# Side-chain substitutions in a nanobody designed against a histidine kinase

The surface covered by the nanobody in this study combined strands and loops of a histidine kinase from *Pseudoduganella aquatica*, and presented aromatic and aliphatic side chains among polar ones. All structures and rankings were computational predictions, untested in the laboratory.

Target sequence: MNKNFLAGIVGIFICGGLHAAEHGTEKEAEDLVAKTIAQMKAEGQDKVLAQINSRAAGTELKDLFVFVYDYGGTMLAMGPNKKMVGKNLIDMKDVDGTPLAKGMIDMVKAKGKGWYGPYKFSNPQTSSYEYKKAYCQQAVGETLACVGVYLGDKRPK

Starting nanobody: EVQLVESGGGLVQAGGSLRLFCAASGFTVSNSFMAWLRQAPGKRREWVALIEQFDYTNYADSVKDRFTISRDNAKNTVSLQMNSLKPEDTAIYFCARLEKGGRILWGQGTQVTVSS

The predicted pose of the binder on its target:
Amino acid sequence: MNKNFLAGIVGIFICGGLHAAEHGTEKEAEDLVAKTIAQMKAEGQDKVLAQINSRAAGTELKDLFVFVYDYGGTMLAMGPNKKMVGKNLIDMKDVDGTPLAKGMIDMVKAKGKGWYGPYKFSNPQTSSYEYKKAYCQQAVGETLACVGVYLGDKRPK
Amino acid sequence: EVQLVESGGGLVQAGGSLRLFCAASGFTVSNSFMAWLRQAPGKRREWVALIEQFDYTNYADSVKDRFTISRDNAKNTVSLQMNSLKPEDTAIYFCARLEKGGRILWGQGTQVTVSS
């Protein structure tokens, strides 16, 4: 990076914040779910739910955030939209009719963990309505922790 | 026939507030996927705010904490409260309904002009 093109390379560093969002990767989503569940087991679920709901450091990364349902479909934690906490969202669907909570819960009950999607959801960092998939894993008891990854505005295969 | 009609635009000083309204006919806004978008001169239309089922809301980073989308099911309207307005918020604001298959029903738009 120490070429005299440099000015362009330095400009790229200076302009790095011009990327509207740095999307989290699938690996980062899986790691964040695993870390969150480990923290729940070590520190208690209620404490970690409060951390997620207060958007504490370590509960979000780039455009990734943790959200938690119980198996009945009640939202237990979602820092970016705390108004949803306490609501039963079992019947929530995206604009194309794809189940959200129910699909994630059914997958976790069948497999324990995995990816669910695609579904559509708004991305506040990019000002667009994008496809997502969510990595979800059974947490403490009959709960699941999830992190969604944005896939862009074209339907993935 | 399904229609969306925006109102409440106008000229406002920087730092001021404005509330936009979107009147829907031919469908109910409750549990509909509704959005506000805007288009500044010479720029592409961009998402501003979205309200999804169960009143799940999302905002563009540029307006987060300044703008609030909400719906009034009794009046069958969606509104956008815009606070702390900046000259860069100047645009035509469109109400939209997001439909299955990626289709979008648009309103005609309402002009918002923020003077410095």

Residues were numbered sequentially along each chain, without an antibody numbering scheme. Each design was built from and compared with the working design, the highest ranked up to that point.

## 1. Positions 55 and 57

Aspartate 55 was changed to leucine and threonine 57 to serine. Asp55 had only grazed target Met84, while the Thr57 backbone had hydrogen-bonded to target Asn81. The design ranked far worse. No reliable binding pose emerged, and neither substitution could be singled out.

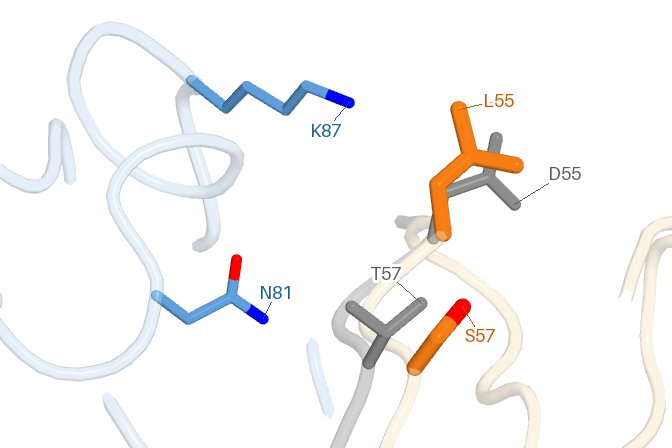
Aspartate 55 to leucine and threonine 57 to serine near target Asn81 and Lys87, with old side chains gray, new ones orange and target residues blue. The close-ups each come from a single predicted structure, whose polar contacts are dashed; only those that persist from model to model count as bonds in the text.

## 2. Position 33

The substitution was phenylalanine 33 to arginine, in CDR1, where the ring had rested against target Asp94 and Val95. This design ranked far worse, and its placement on the target was uncertain. A flexible, charged side chain was probably a poor replacement for a ring beside valine.

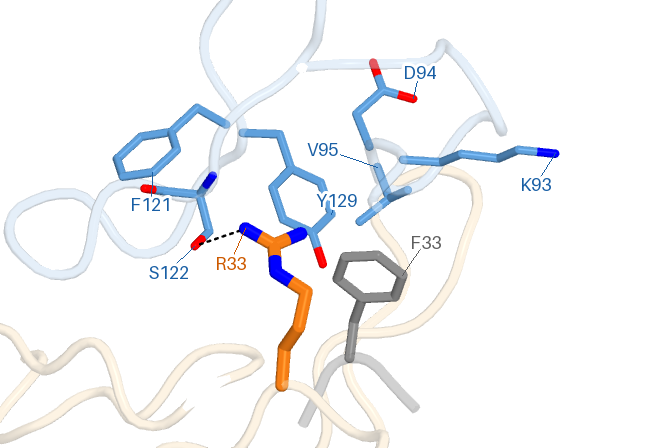
Phenylalanine 33 to arginine, with target Asp94, Val95 and Tyr129.

## 3. Position 54

In CDR2, phenylalanine 54, which lay against target Leu89, Asp91 and Met92, became tyrosine. The result ranked better and became the working design. Tyr54 kept the Leu89 and Met92 contacts, gave up Asp91 and gained a backbone hydrogen bond to target Lys87. Retaining the ring while adding a polar link may have accounted for the gain.

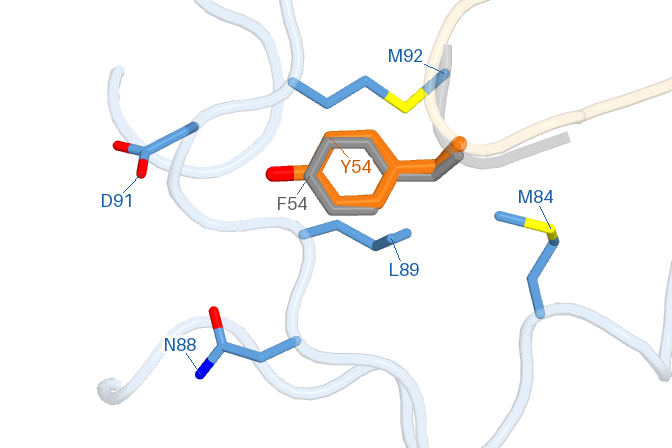
Phenylalanine 54 to tyrosine, with target Leu89, Asp91 and Met92.

## 4. Position 56

Tyrosine 56 was changed to arginine, replacing a CDR2 ring that had touched target Met78, Asn81, Met84 and Phe121. The design ranked far worse. Arg56 reached Met84, Met92 and Phe121 but formed no hydrogen bonds, and binder Glu52 lost its contacts with Phe121 and the target's Ser122 backbone. In this pose, the charge may have lacked polar partners.

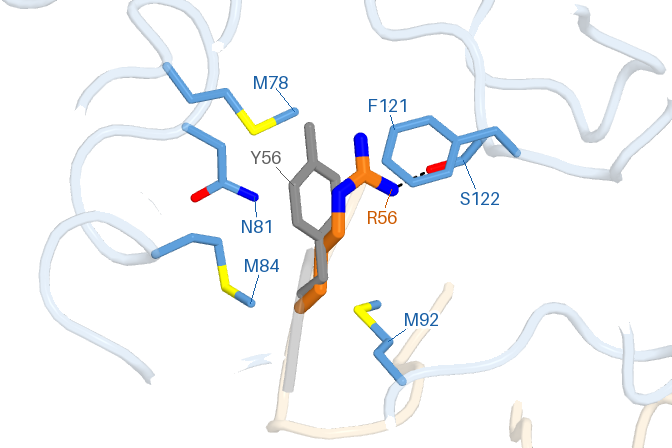
Tyrosine 56 to arginine, with target Met78, Asn81, Met84 and Phe121.

## 5. Position 100

Lysine 100, a CDR3 residue that brushed target Val95 and Asp96, was changed to arginine. The ranking was essentially unchanged, and lysine was kept. Arg100 lay against Asp96 without forming a salt bridge, so exchanging one positive group for another apparently added little.

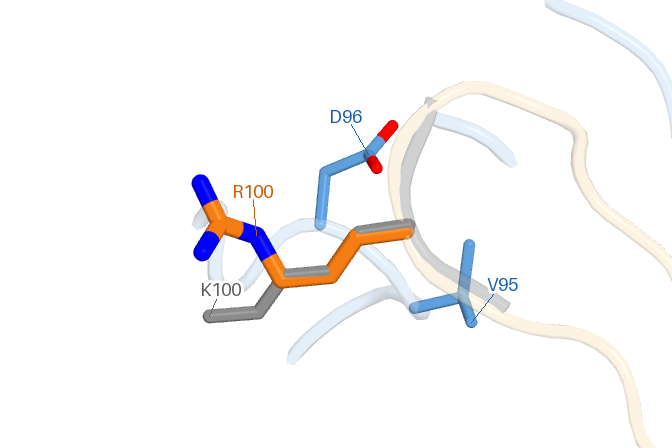
Lysine 100 to arginine, with target Val95 and Asp96.

## 6. Positions 98 and 100

Leucine 98 to phenylalanine was combined with lysine 100 to histidine. Leu98 had touched target Tyr129, and Lys100 had skirted Val95 and Asp96. Together they ranked worse. Phe98 still met Tyr129 and His100 met Asp96, but binder Phe33 and Leu50 both lost Tyr129. The larger ring may have crowded that shared site, although its effect was not isolated.

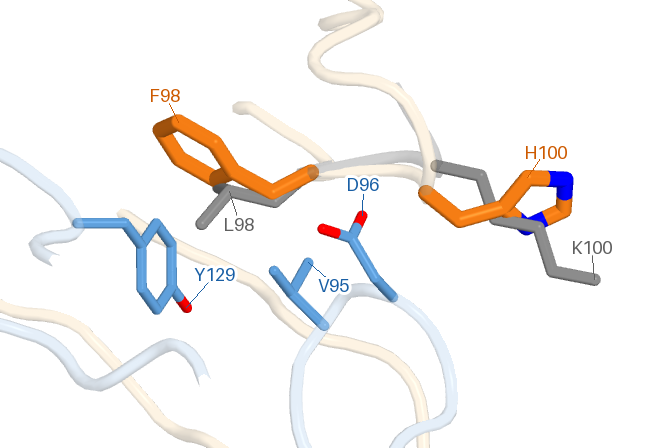
Leucine 98 to phenylalanine and lysine 100 to histidine, with the old binder overlaid on the new pose beside target Val95, Asp96 and Tyr129.

## 7. Positions 33 and 52

Phenylalanine 33 became valine and glutamate 52 became methionine. Phe33 had contacted target Asp94, Val95 and Tyr129; Glu52 had touched Phe121 and Tyr129 and hydrogen-bonded to Ser122. The pair ranked about level with the working design and was not adopted. Val33 lost Asp94, while Met52 traded the hydrogen bonds for packing against Met92, Phe121, Ser122 and Tyr129. Gains and losses may have cancelled.

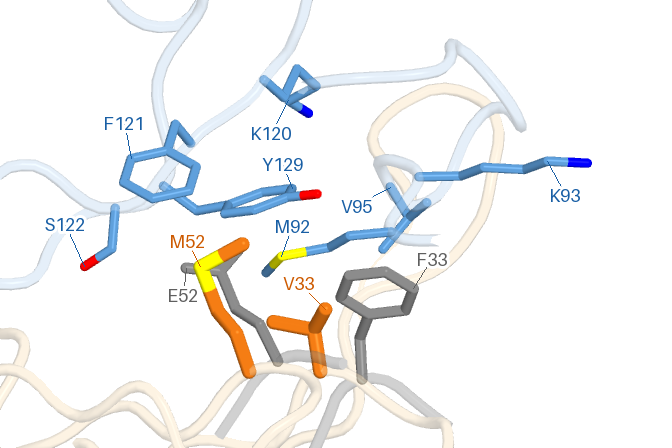
Phenylalanine 33 to valine and glutamate 52 to methionine, with target Met92, Val95, Phe121, Ser122 and Tyr129.

## 8. Position 99

Glutamate 99 to aspartate shortened a CDR3 side chain that made only glancing contact with target Val95. The design ranked worse. Asp99 remained equally peripheral, and although framework Trp47 lost target Tyr129, that had also happened in design 5 without penalty. The contacts left the decline unexplained.

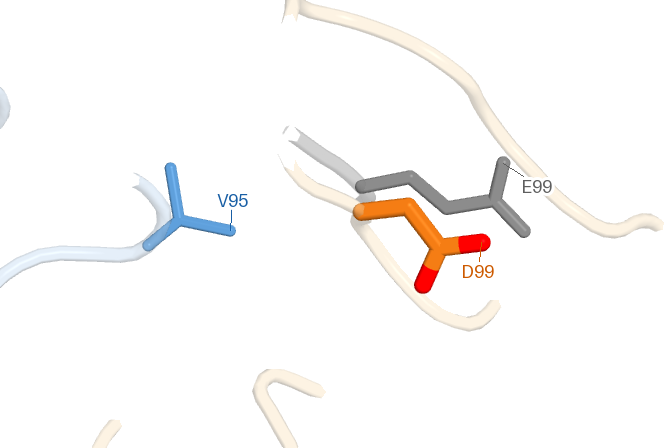
Glutamate 99 to aspartate, with target Val95.

## 9. Position 102

Glycine 102 in CDR3, which had scarcely reached target Lys120, was changed to aspartate. This substitution ranked better and was carried forward. Asp102 formed a salt bridge with Lys120 and both touched and hydrogen-bonded to target Tyr131. The carboxylate probably helped by engaging a positive charge and a hydrogen-bond donor that glycine could not exploit.

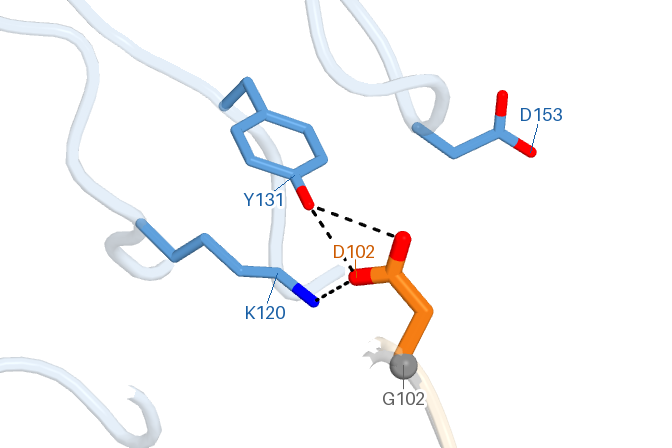
Glycine 102 to aspartate, with target Lys120 and Tyr131.

## 10. Positions 56 and 98

Tyrosine 56 to arginine was paired with leucine 98 to methionine. Tyr56 had lain against target Met78, Asn81, Met84 and Phe121, and Leu98 against Tyr129. The combination ranked worse. Arg56 now hydrogen-bonded to Asn81 and Ser122 while touching Met84 and Phe121, and Met98 retained Tyr129. Binder Glu52 lost Phe121, but the contacts offered no clear cause.

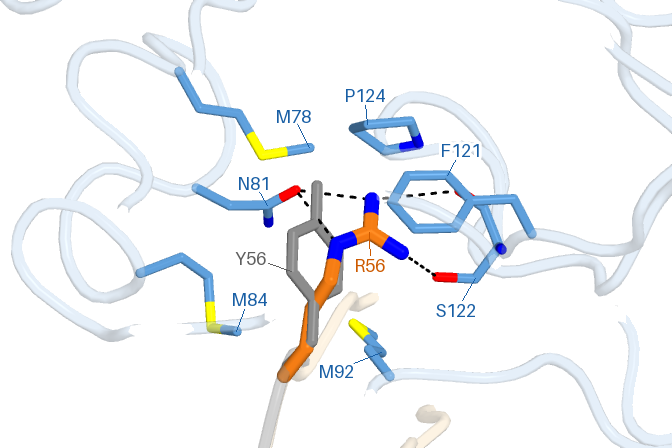
Tyrosine 56 to arginine, with target Asn81, Met84, Phe121 and Ser122.

## 11. Position 53

Glutamine 53, whose side chain had hydrogen-bonded to the backbone of target Lys93, was changed to tyrosine. The resulting design ranked far worse. Tyr53 leaned on target Met92 and the hydrogen bond disappeared, suggesting that nonpolar contact could not replace the amide's link to the backbone.

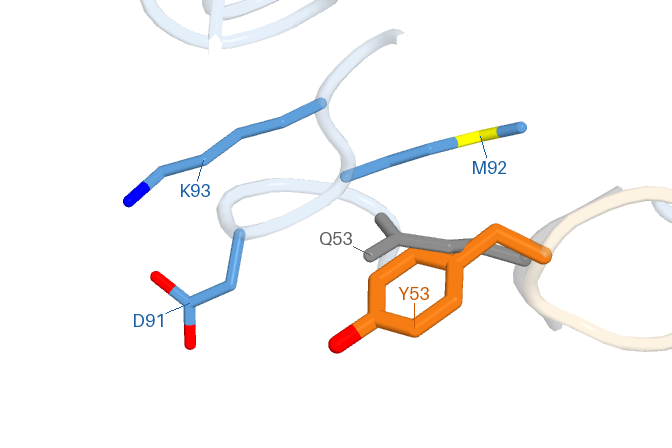
Glutamine 53 to tyrosine, with target Asp91, Met92 and Lys93.

## 12. Positions 58 and 102

Asparagine 58 became isoleucine and aspartate 102 became glutamate. Asn58 had touched target Ser122 and hydrogen-bonded to the Asn123 backbone, while Asp102 had engaged Lys120 and Tyr131. The design ranked far worse. Ile58 contacted Ser122, Pro124 and Ser127 without hydrogen bonding, and the longer Glu102 kept the Tyr131 hydrogen bond but lost the salt bridge. Either polar loss could have been responsible.

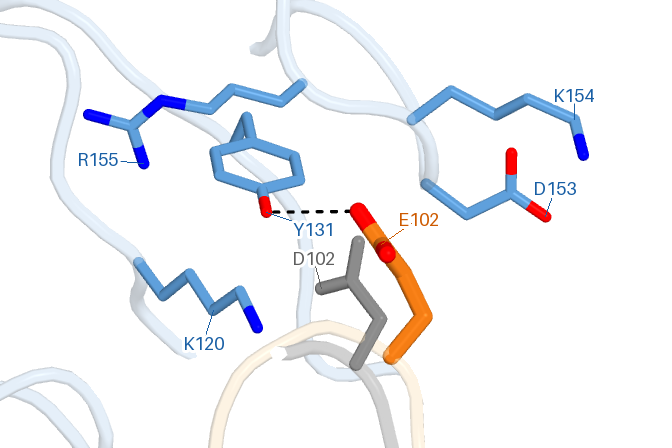
Aspartate 102 to glutamate, with target Lys120 and Tyr131.

## 13. Position 33

Phenylalanine 33 to isoleucine removed the ring that met target Asp94, Val95 and Tyr129. It ranked far worse. Ile33 kept Val95 and Tyr129 but not Asp94, so a branched side chain may have filled the site less well. Valine had made the same contacts in design 7 without a decline, possibly because Met52 compensated there.

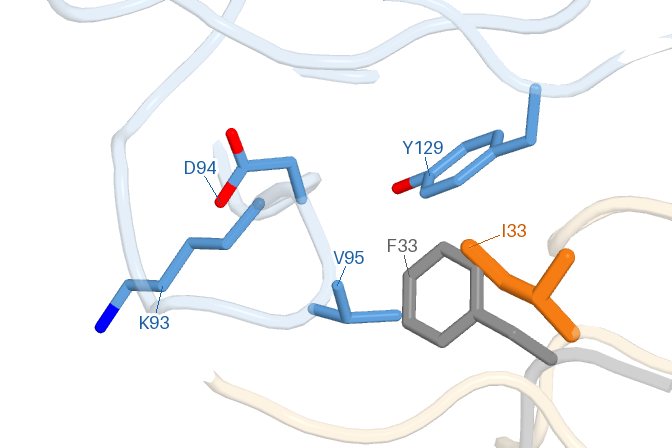
Phenylalanine 33 to isoleucine, with target Asp94, Val95 and Tyr129.

## 14. Positions 50 and 56

Leucine 50 to isoleucine accompanied tyrosine 56 to arginine. Leu50 had touched target Ser122 and Tyr129, and Tyr56 had touched Met78, Asn81, Met84 and Phe121. The pair ranked better, and both entered the working design. Ile50 added target Ser127, Arg56 hydrogen-bonded to Asn81 and Ser122, and binder Asn58 gained a hydrogen bond to Asn81. Arg56 had made the same contacts in design 10, so its value seemed to depend on the surrounding residues; Ile50 was never tested alone.

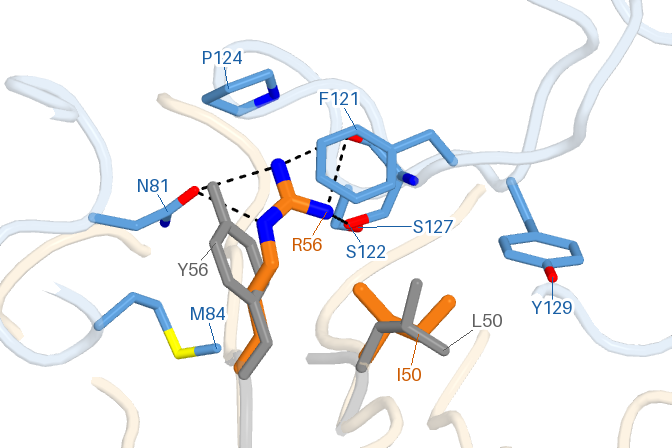
Leucine 50 to isoleucine and tyrosine 56 to arginine, with target Asn81, Ser122, Ser127 and Tyr129.

## 15. Position 58

Asparagine 58 was changed to leucine. Its hydrogen bonds had gone to target Asn81 and Ser122, and it had also touched Pro124 and Ser127. The design ranked far worse. Leu58 retained only a Ser122 contact, and binder Phe33 and Ile50 lost target Tyr129. Consistent with design 12, this polar site appeared to need a side chain capable of hydrogen bonding.

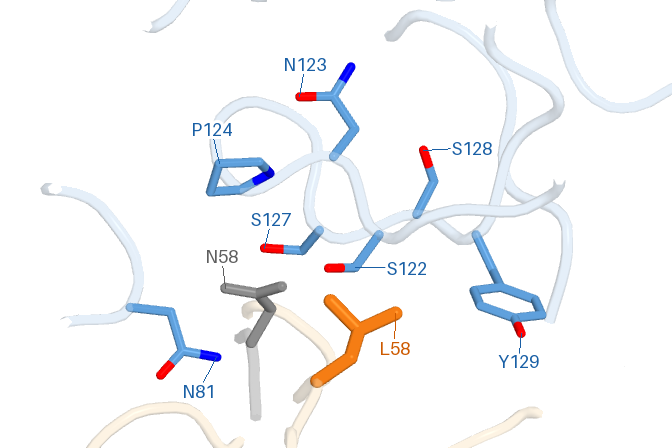
Asparagine 58 to leucine, with target Asn81, Ser122, Pro124 and Ser127.

## The resulting nanobody

Design 14, carrying Ile50, Tyr54, Arg56 and Asp102, was the best overall. It ranked far better than the starting nanobody, and its interface was predicted with confidence.

Final sequence: EVQLVESGGGLVQAGGSLRLFCAASGFTVSNSFMAWLRQAPGKRREWVAIIEQYDRTNYADSVKDRFTISRDNAKNTVSLQMNSLKPEDTAIYFCARLEKGDRILWGQGTQVTVSS

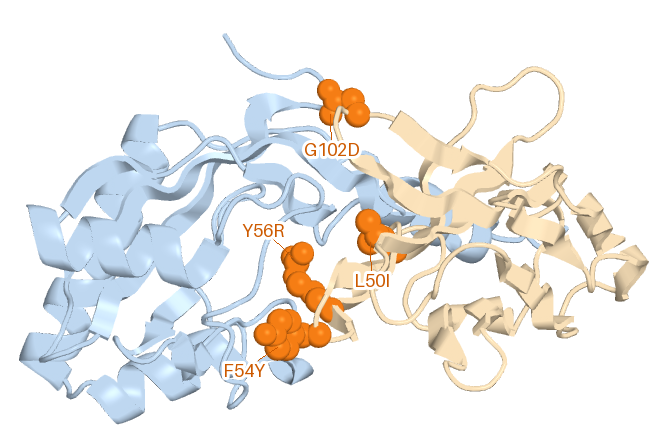
The whole final complex, with the target pale blue, the binder pale orange and side chains differing from the start as orange spheres.

## What the predictions favored

The predictions favored a nonpolar cluster of binder Phe33, Trp47, Ile50 and Leu98 around target Tyr129, with Tyr54 against target Leu89 and Met92. Polar contacts complemented this packing: binder Gln53 bonded to the Lys93 backbone, Glu52 and Asn58 bonded to Ser122, and the short acidic Asp102 paired with Lys120 and Tyr131. Arg56, reaching Asn81 and Ser122, was favored only alongside Ile50.

The changes to avoid were replacing the ring at 33 on its own, introducing tyrosine at 53 and placing an aliphatic residue at 58. Shortening Glu99 was also disfavored, while the evidence against altering Leu98 or lengthening Asp102 came only from paired substitutions. Overall, the modelled surface preferred binders that added polar partners while preserving the existing packing.